The target was a Family 3 O-methyltransferase from Mycobacterium, possibly just one domain of it: MAGPVDFVLLDGWKDMYLPVVKLLEPQLSPGALIVADNTEMADTQPYLDYVRNTENGYVSVNFRAREADSMEISCRV

The starting binder was this nanobody: QVQLQESGGGLVQAGGSLRLSCAASGRFSGPYISGWFRQAPGKEREFVAAVLSSGGYTYNADSVKGRFTISRDNAKNTVSLQMNSLKPEDTAVYYCAALRLSDRISRDNYYWGQGTQVTVSS

Predicted structure:
């Protein structure tokens, strides 16, 4: 990947959400969106803790769907 | 299609070192992440370390920071994991993985090796 990253959808193994974001972070453009699926699951909590802390450079919101399913939408700031 | 093959596993005493290697057959036509996971019997798979295909930038799990070093040789299309100061808790099957980067990162983006056993005796 040679250019800036503007958008990522995380839908794979939940324990990889944080490592993937950390490895891509130098290439995320300001305003880049990261959407993480299945964020109701405990395995995502380390990722959620990271992106919900604005000192790490993200602003996040959680969107819940029926059946206790949720997504986290984070914007690189 | 890319296939991954691990080597370098084995039995080692606590405090010792091992170097794992992962060879990839085939080529990704874009950026990817190479890395290692491990799974001990009766436990869930655990992330160990990863490196971006451009090299240089790495990320390690807290449990292995300071002891394990991941590196990549683009000319040989290999990724290696140097494991120092091994502990019995490091005993597991170690899997090489590659993650093809795209806008959507799902399970279909991951490629897995067959695993290599690492056993650390006390």
């Amino acid at each position: 990947m040679a250019g800036p990253v503007d958008f990522v959808l995380l839908d794979g193994w939940k324990d990889m959400y944080l490592p993937v974001v950390k490895l891509l972070e130098p290439q995320l453009s300001p305003g880049a969106l990261i959407v993480a699926d299945n964020t109701e699951m405990a395995d995502t909590q380390p990722y959620l803790d990271y992106v919900r802390n604005t000192e790490n450079g993200y602003v996040s919101v959680n969107f819940r769907a029926r059946e206790a399913d949720s997504m986290e939408i984070s914007c690189r700031v | 299609q890319v296939q991954l093959q691990e080597s370098g596993g084995g039995l080692v005493q606590a405090g010792g070192s091992l170097r794992l290697s992962c060879a990839a057959s085939g080529r990704f036509s874009g950026p990817y992440i190479s890395g290692w996971f491990r799974q001990a019997p009766g436990k869930e798979r655990e992330f160990v370390a990863a490196v971006l295909s451009s090299g240089g930038y790495t990320y390690n799990a807290d449990s292995v920071k300071g002891r394990f070093t991941i590196s990549r040789d683009n000319a040989k299309n290999t990724v290696s994991l140097q494991m120092n100061s091994l502990k019995p808790e490091d005993t597991a099957v170690y899997y090489c993985a590659a993650l093809r980067l795209s806008d959507r990162i799902s399970r279909d983006n991951y490629y897995w090796g067959q695993g290599t056993q690492v056993t650390v005796s006390s």

The site ran from the target's N-terminal Met1, along a strand at Val8 and Leu9, through the loop from Asp11 to Trp13, and onto a helical face from Met16 to Pro26. The nanobody's CDR3 paired with the strand and loop, while CDR2 and the framework leaned on the helical face. Numbering is sequential along each chain, with no antibody scheme; residues named here below 30 are the target's, and the rest are the nanobody's.

All structures and effects were computed, and none was confirmed by experiment. Each step mutated the best design so far, the parent, and was judged against it.

We begin with Y57V, Y59F and Y110I, which together were predicted to diminish binding. Tyr57 had hydrogen-bonded to the target's Lys22 backbone, Tyr59 had covered Pro19, Lys22 and Leu23, and Tyr110 had rested on Trp13 and Met16. The mutant could not be placed reliably, so we can only suspect that removing two rings and three hydroxyls cost too much.

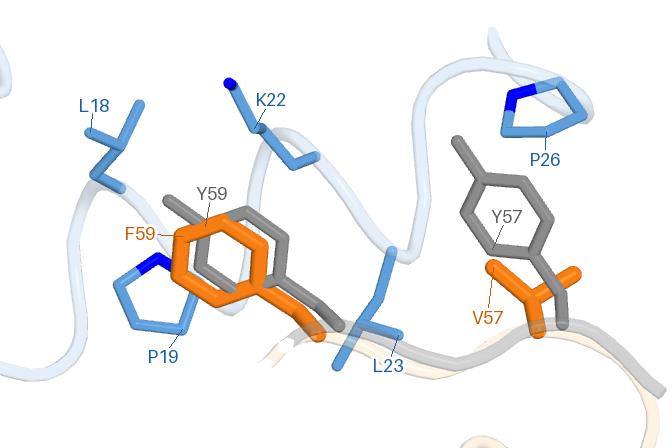
Y59F and Y57V near Pro19, Lys22, Leu23 and Pro26, with old side chains gray, new ones orange and target residues blue. Dashes in these pictures mark polar contacts in a single prediction; the text follows the consensus of the predictions, so the two can differ.

The next step, P31W with R107E, was predicted to boost binding. In CDR1, Pro31 had touched only the target's Met1. Trp31 spread over Met1, Ala2, Gly3, Val5 and Gln27 and made a backbone hydrogen bond to Met1; unlike proline, tryptophan has an amide hydrogen to offer. In CDR3, Glu107 kept arginine's packing on Gly12 and Trp13 and added a hydrogen bond to Trp13. Either could have helped, and both were carried forward.

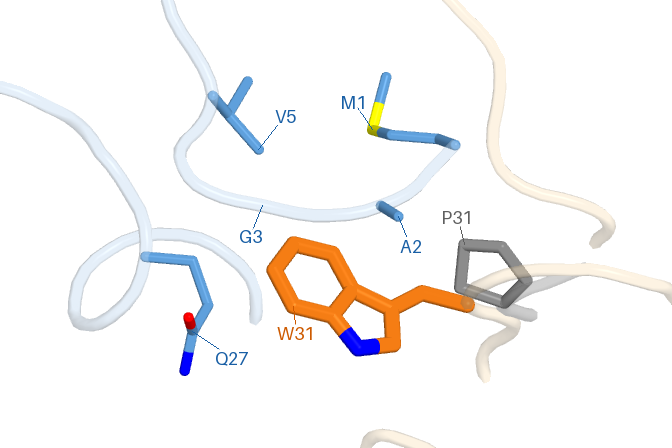
P31W with the target's Met1, Ala2, Gly3, Val5 and Gln27.

Combining W31I, Y57H and Y59D gave what was expected to be a weaker binder. Ile31 only grazed Met1 and Gln27, while His57 still lay against Pro26. Asp59 gave up Pro19 but formed a salt bridge with Lys22. That new charge pair apparently could not make up for the lost aromatic surface.

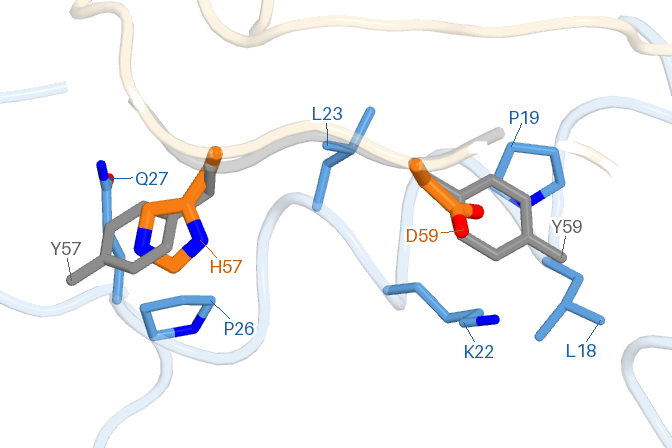
Y59D and Y57H beside the target's Pro19, Lys22, Leu23 and Pro26.

G30M with W31V was predicted to be deleterious. Gly30 had brushed Met1, but the longer methionine found no lasting contact. Val31 reached only Ala2 and lacked the backbone bond, suggesting that a small branched side chain could not cover the patch as the indole had.

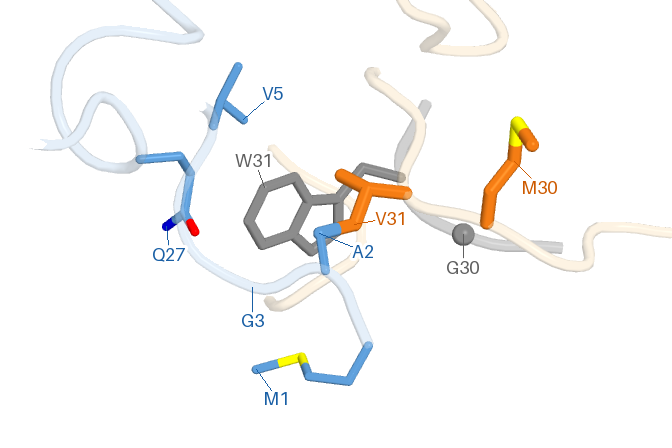
W31V and G30M near the target's Met1, Ala2, Val5 and Gln27.

Then came W31P and I105V, predicted to diminish binding sharply. Trp31 had held the target's N-terminus, while Ile105 had packed on Val8 and made backbone hydrogen bonds to Leu9, Asp11 and Gly12. No trustworthy arrangement emerged for the mutant, perhaps because two anchors were trimmed at once.

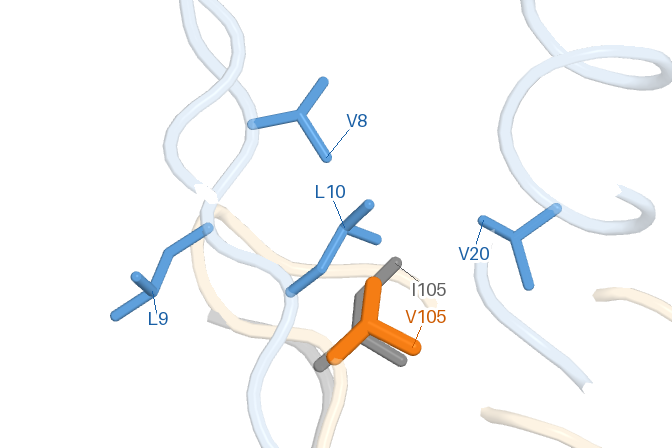
I105V with the target's Val8, Leu9, Leu10 and Val20.

With L101G and S106N, the nanobody was expected to be a much weaker binder. Leu101 had met Met1 through packing and a backbone bond, and Ser106 had skimmed Asp11 and Gly12. Glycine removes a side chain and may have loosened CDR3, but the modelled complex was too uncertain to show this.

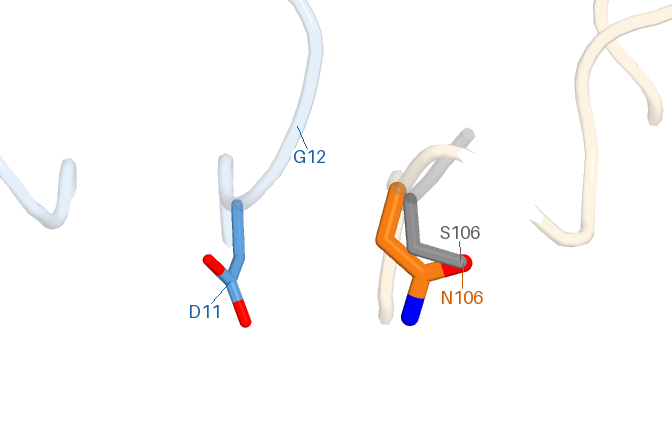
S106N beside the target's Asp11 and Gly12.

S54T and E107Y were together predicted to be beneficial. Neither serine nor threonine at CDR2 position 54 held a steady contact. Tyr107 packed on Gly12 and Trp13 as glutamate had, trading the hydrogen bond to Trp13 for one to the Gly12 backbone. A ring plausibly suited this flat glycine and tryptophan surface, though its effect was not isolated. The pair became the parent.

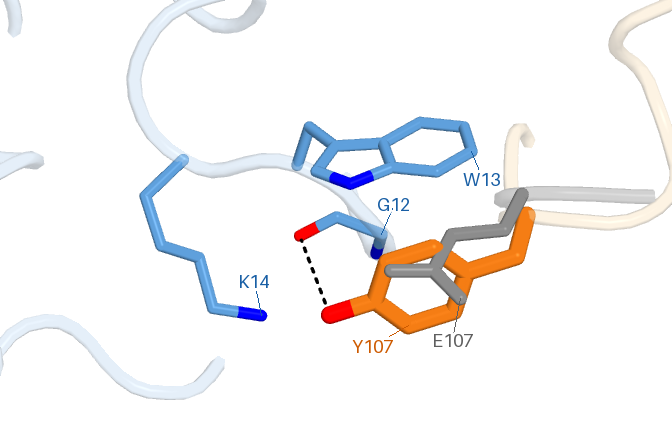
E107Y with the target's Gly12, Trp13 and Lys14.

For Y57D with Y110T, the prediction was greatly diminished binding. Asp57 left Pro26 and hardly reached Leu23, and Thr110 lost the tyrosine's hold on Trp13 and Met16. Asp103 also lost its backbone bond to Leu9. Short polar side chains seemed poor substitutes for rings on these nonpolar patches.

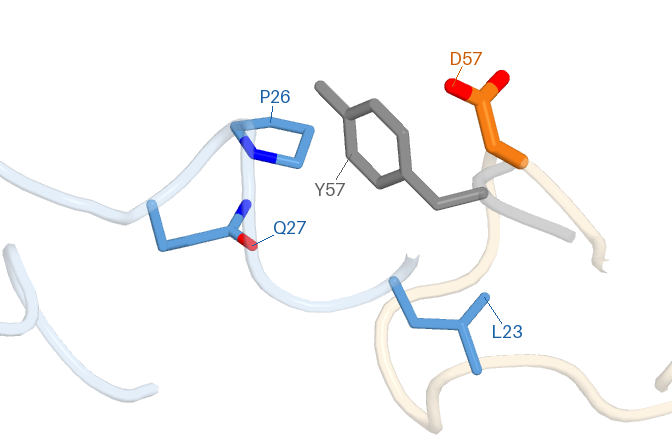
Y57D near the target's Leu23, Pro26 and Gln27.

The step bringing L52E, I105L and Y107I was predicted to be strongly deleterious. Glu52, like leucine, scarcely met Leu23. Leu105 moved from Val8 to Leu10 and Val20, and the backbone bonds from both 103 and 105 disappeared. Ile107 kept Trp13 but lost Gly12. CDR3 appeared to have slipped off the strand.

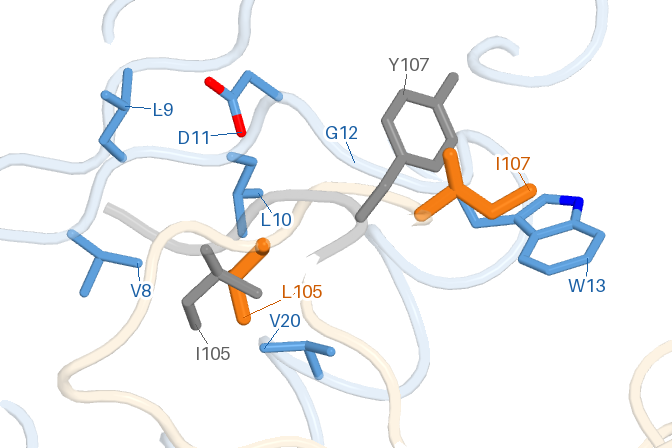
I105L and Y107I along the target's Val8 to Trp13, with Val20.

Pairing W31P with Y107E was predicted to diminish binding markedly. Pro31 touched only Met1, without the backbone bond, while Glu107 regained its earlier contacts. Glutamate had already served in a parent, and this mutant differed from that one only by Pro31 and Thr54, so losing tryptophan was the likelier cause.

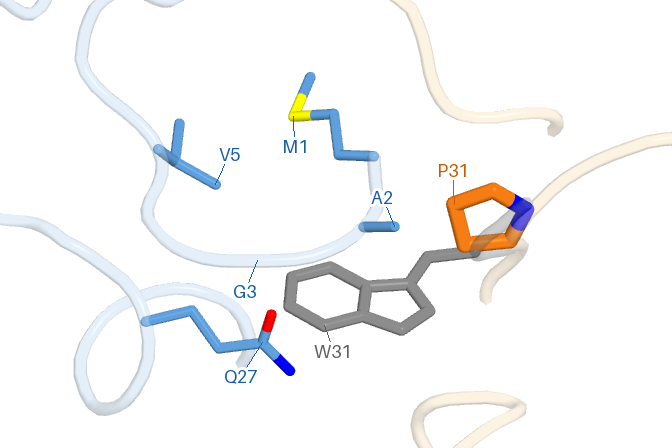
W31P with the target's Met1, Ala2, Gly3, Val5 and Gln27.

Next, D103S, I105L and Y107F produced what was expected to be a far weaker binder. Ser103 still bonded to the Leu9 backbone, Leu105 kept Val8 and the backbone pairing, and Phe107 stayed on Gly12 and Trp13. The visible loss was the tyrosine's hydrogen bond to Gly12; the contacts alone did not explain so large a drop.

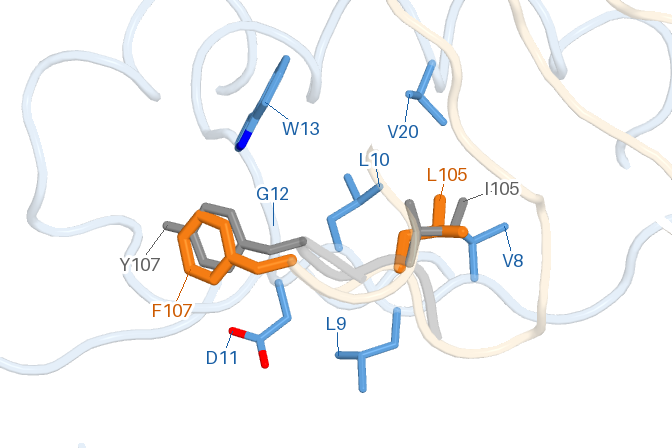
I105L and Y107F with the target's Val8, Leu9, Gly12 and Trp13.

D103S, R104Y and I105L were predicted to be highly deleterious. Arg104 had packed on Leu9 and formed a salt bridge with Asp11, whereas the uncharged tyrosine only skimmed Phe7 to Leu9. Ser103 lost contact, and Leu105 drifted to Val5 without its backbone bonds. Since those bonds had survived Ser103 and Leu105 in the previous step, the arginine may have helped hold the loop in register.

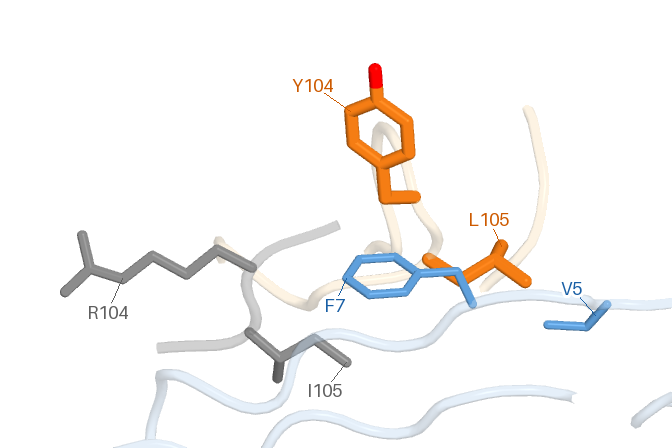
I105L and R104Y near the target's Val5 and Phe7, with the old binder laid onto the new pose.

Together, G30S, L52S and Y59D were predicted to boost binding. The nanobody shifted on the target. Ser30 lightly touched Met1 and Ala2, and Ser52 settled against Pro26, where leucine had only brushed Leu23. Framework Phe37 gained Pro19 and Leu23, and Ile33 gained Gln27, although Trp31 lost Ala2, Val5 and Gln27. Asp59 gave up the tyrosine's packing and sat near Glu25, a like charge. The benefit probably came from the reseating as a whole, and all three were kept.

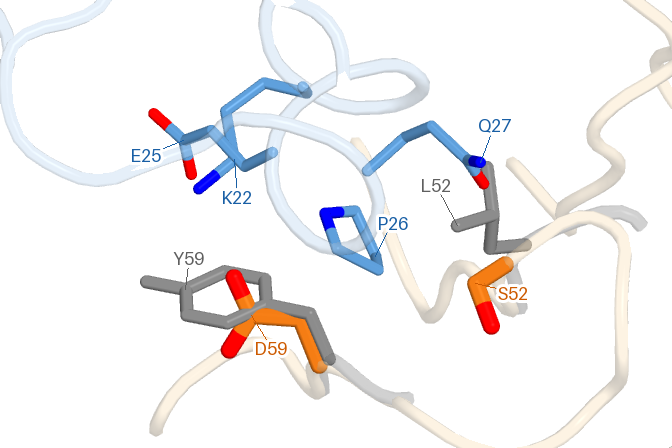
Y59D and L52S near the target's Lys22, Glu25 and Pro26, with the old binder laid onto the new pose.

R104K with S106M was predicted to diminish binding substantially. Lys104 preserved arginine's packing and the Asp11 salt bridge, and Met106 packed on Asp11 where serine had merely grazed it. Tyr110 lost a hydrogen bond to the Trp13 backbone. Bulk at 106 might have disturbed the loop, but these small contact changes left the result largely unexplained.

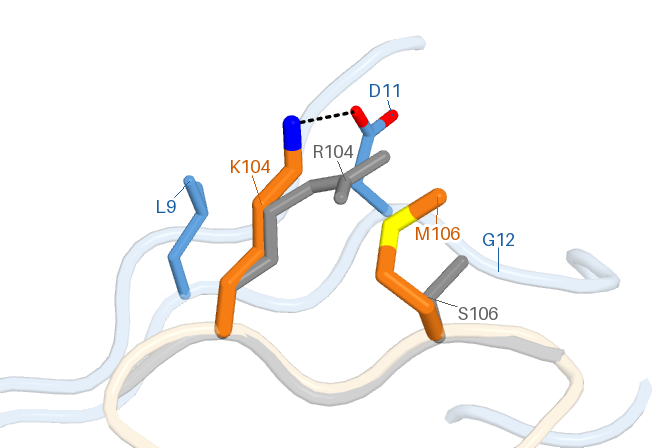
R104K and S106M with the target's Leu9, Asp11 and Gly12.

The design carrying S30G, D103T and Y107R was expected to be a weaker binder. Thr103 kept the Leu9 bond and added packing on Phe7, and Arg107 covered Gly12 and Trp13 as tyrosine had. Gly30, however, lost its light touch on the N-terminus, and Ser53 lost a hydrogen bond to the Ala2 backbone. Those losses may have outweighed the added packing.

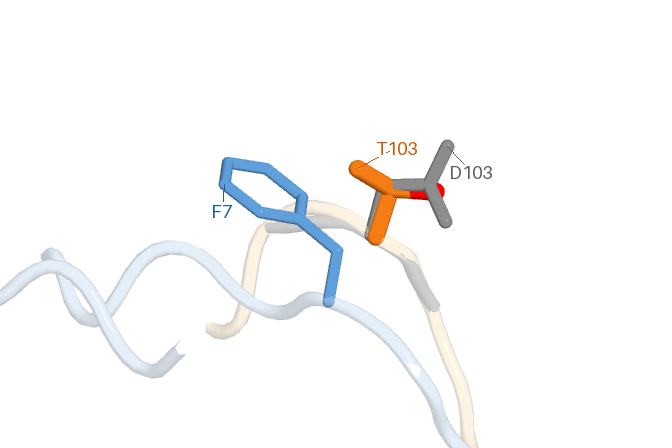
D103T beside the target's Phe7.

I33L, Y57R and Y107E were jointly predicted to be beneficial. In CDR1, Leu33 kept Leu24 and Gln27 but released Leu23. Arg57 lay on Pro26 as tyrosine had, and Asp59 now reached Pro26 too. Glu107 retained only Trp13. Arginine might have eased the negative charge around Asp59 and Glu25, but no salt bridge to the target appeared, and the contacts gave no clear reason for the gain. All three were retained.

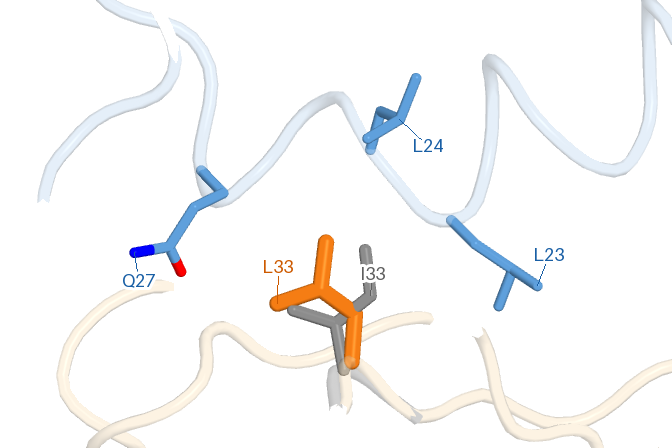
I33L with the target's Leu23, Leu24 and Gln27.

That design was the best overall, with a confidently modelled interface, and was expected to be a much stronger binder than the start: QVQLQESGGGLVQAGGSLRLSCAASGRFSSWYLSGWFRQAPGKEREFVAAVSSTGGRTDNADSVKGRFTISRDNAKNTVSLQMNSLKPEDTAVYYCAALRLSDRISEDNYYWGQGTQVTVSS

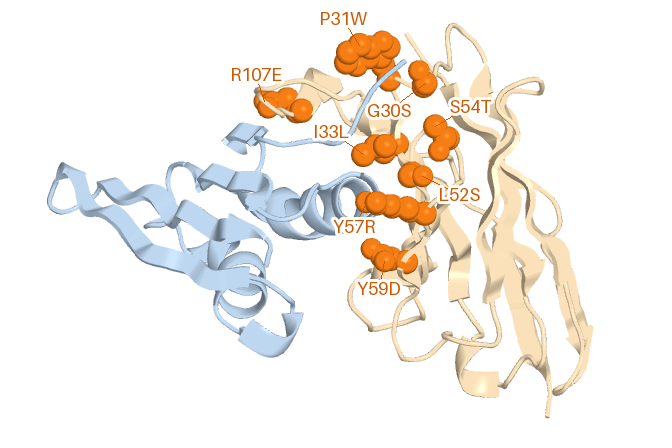
The final complex, with the target pale blue, the binder pale orange and side chains differing from the start as orange spheres.

So what did this target want? The predictions favored a CDR3 paired with its strand and loop: Asp103 and Ile105 supplying backbone bonds, isoleucine packing on Val8 and Val20, and Arg104 bridging to Asp11. They favored tryptophan at 31 by the N-terminus, tyrosine at 110 over Met16 and Val20, and glutamate or tyrosine at 107 against Trp13. The helical face was covered by nonpolar Leu33, Phe37 and Leu99, with small Ser52 and a long side chain at 57 beside Pro26.

The predictions argued against shrinking 31 or 110, replacing any of 103 to 106, or putting a short acid at 57. Those mutations always came in combinations, so the warnings are tendencies. Context mattered too: Asp59 appeared in both a loss and a gain, and its salt bridge to Lys22 belonged to the design predicted to bind more weakly.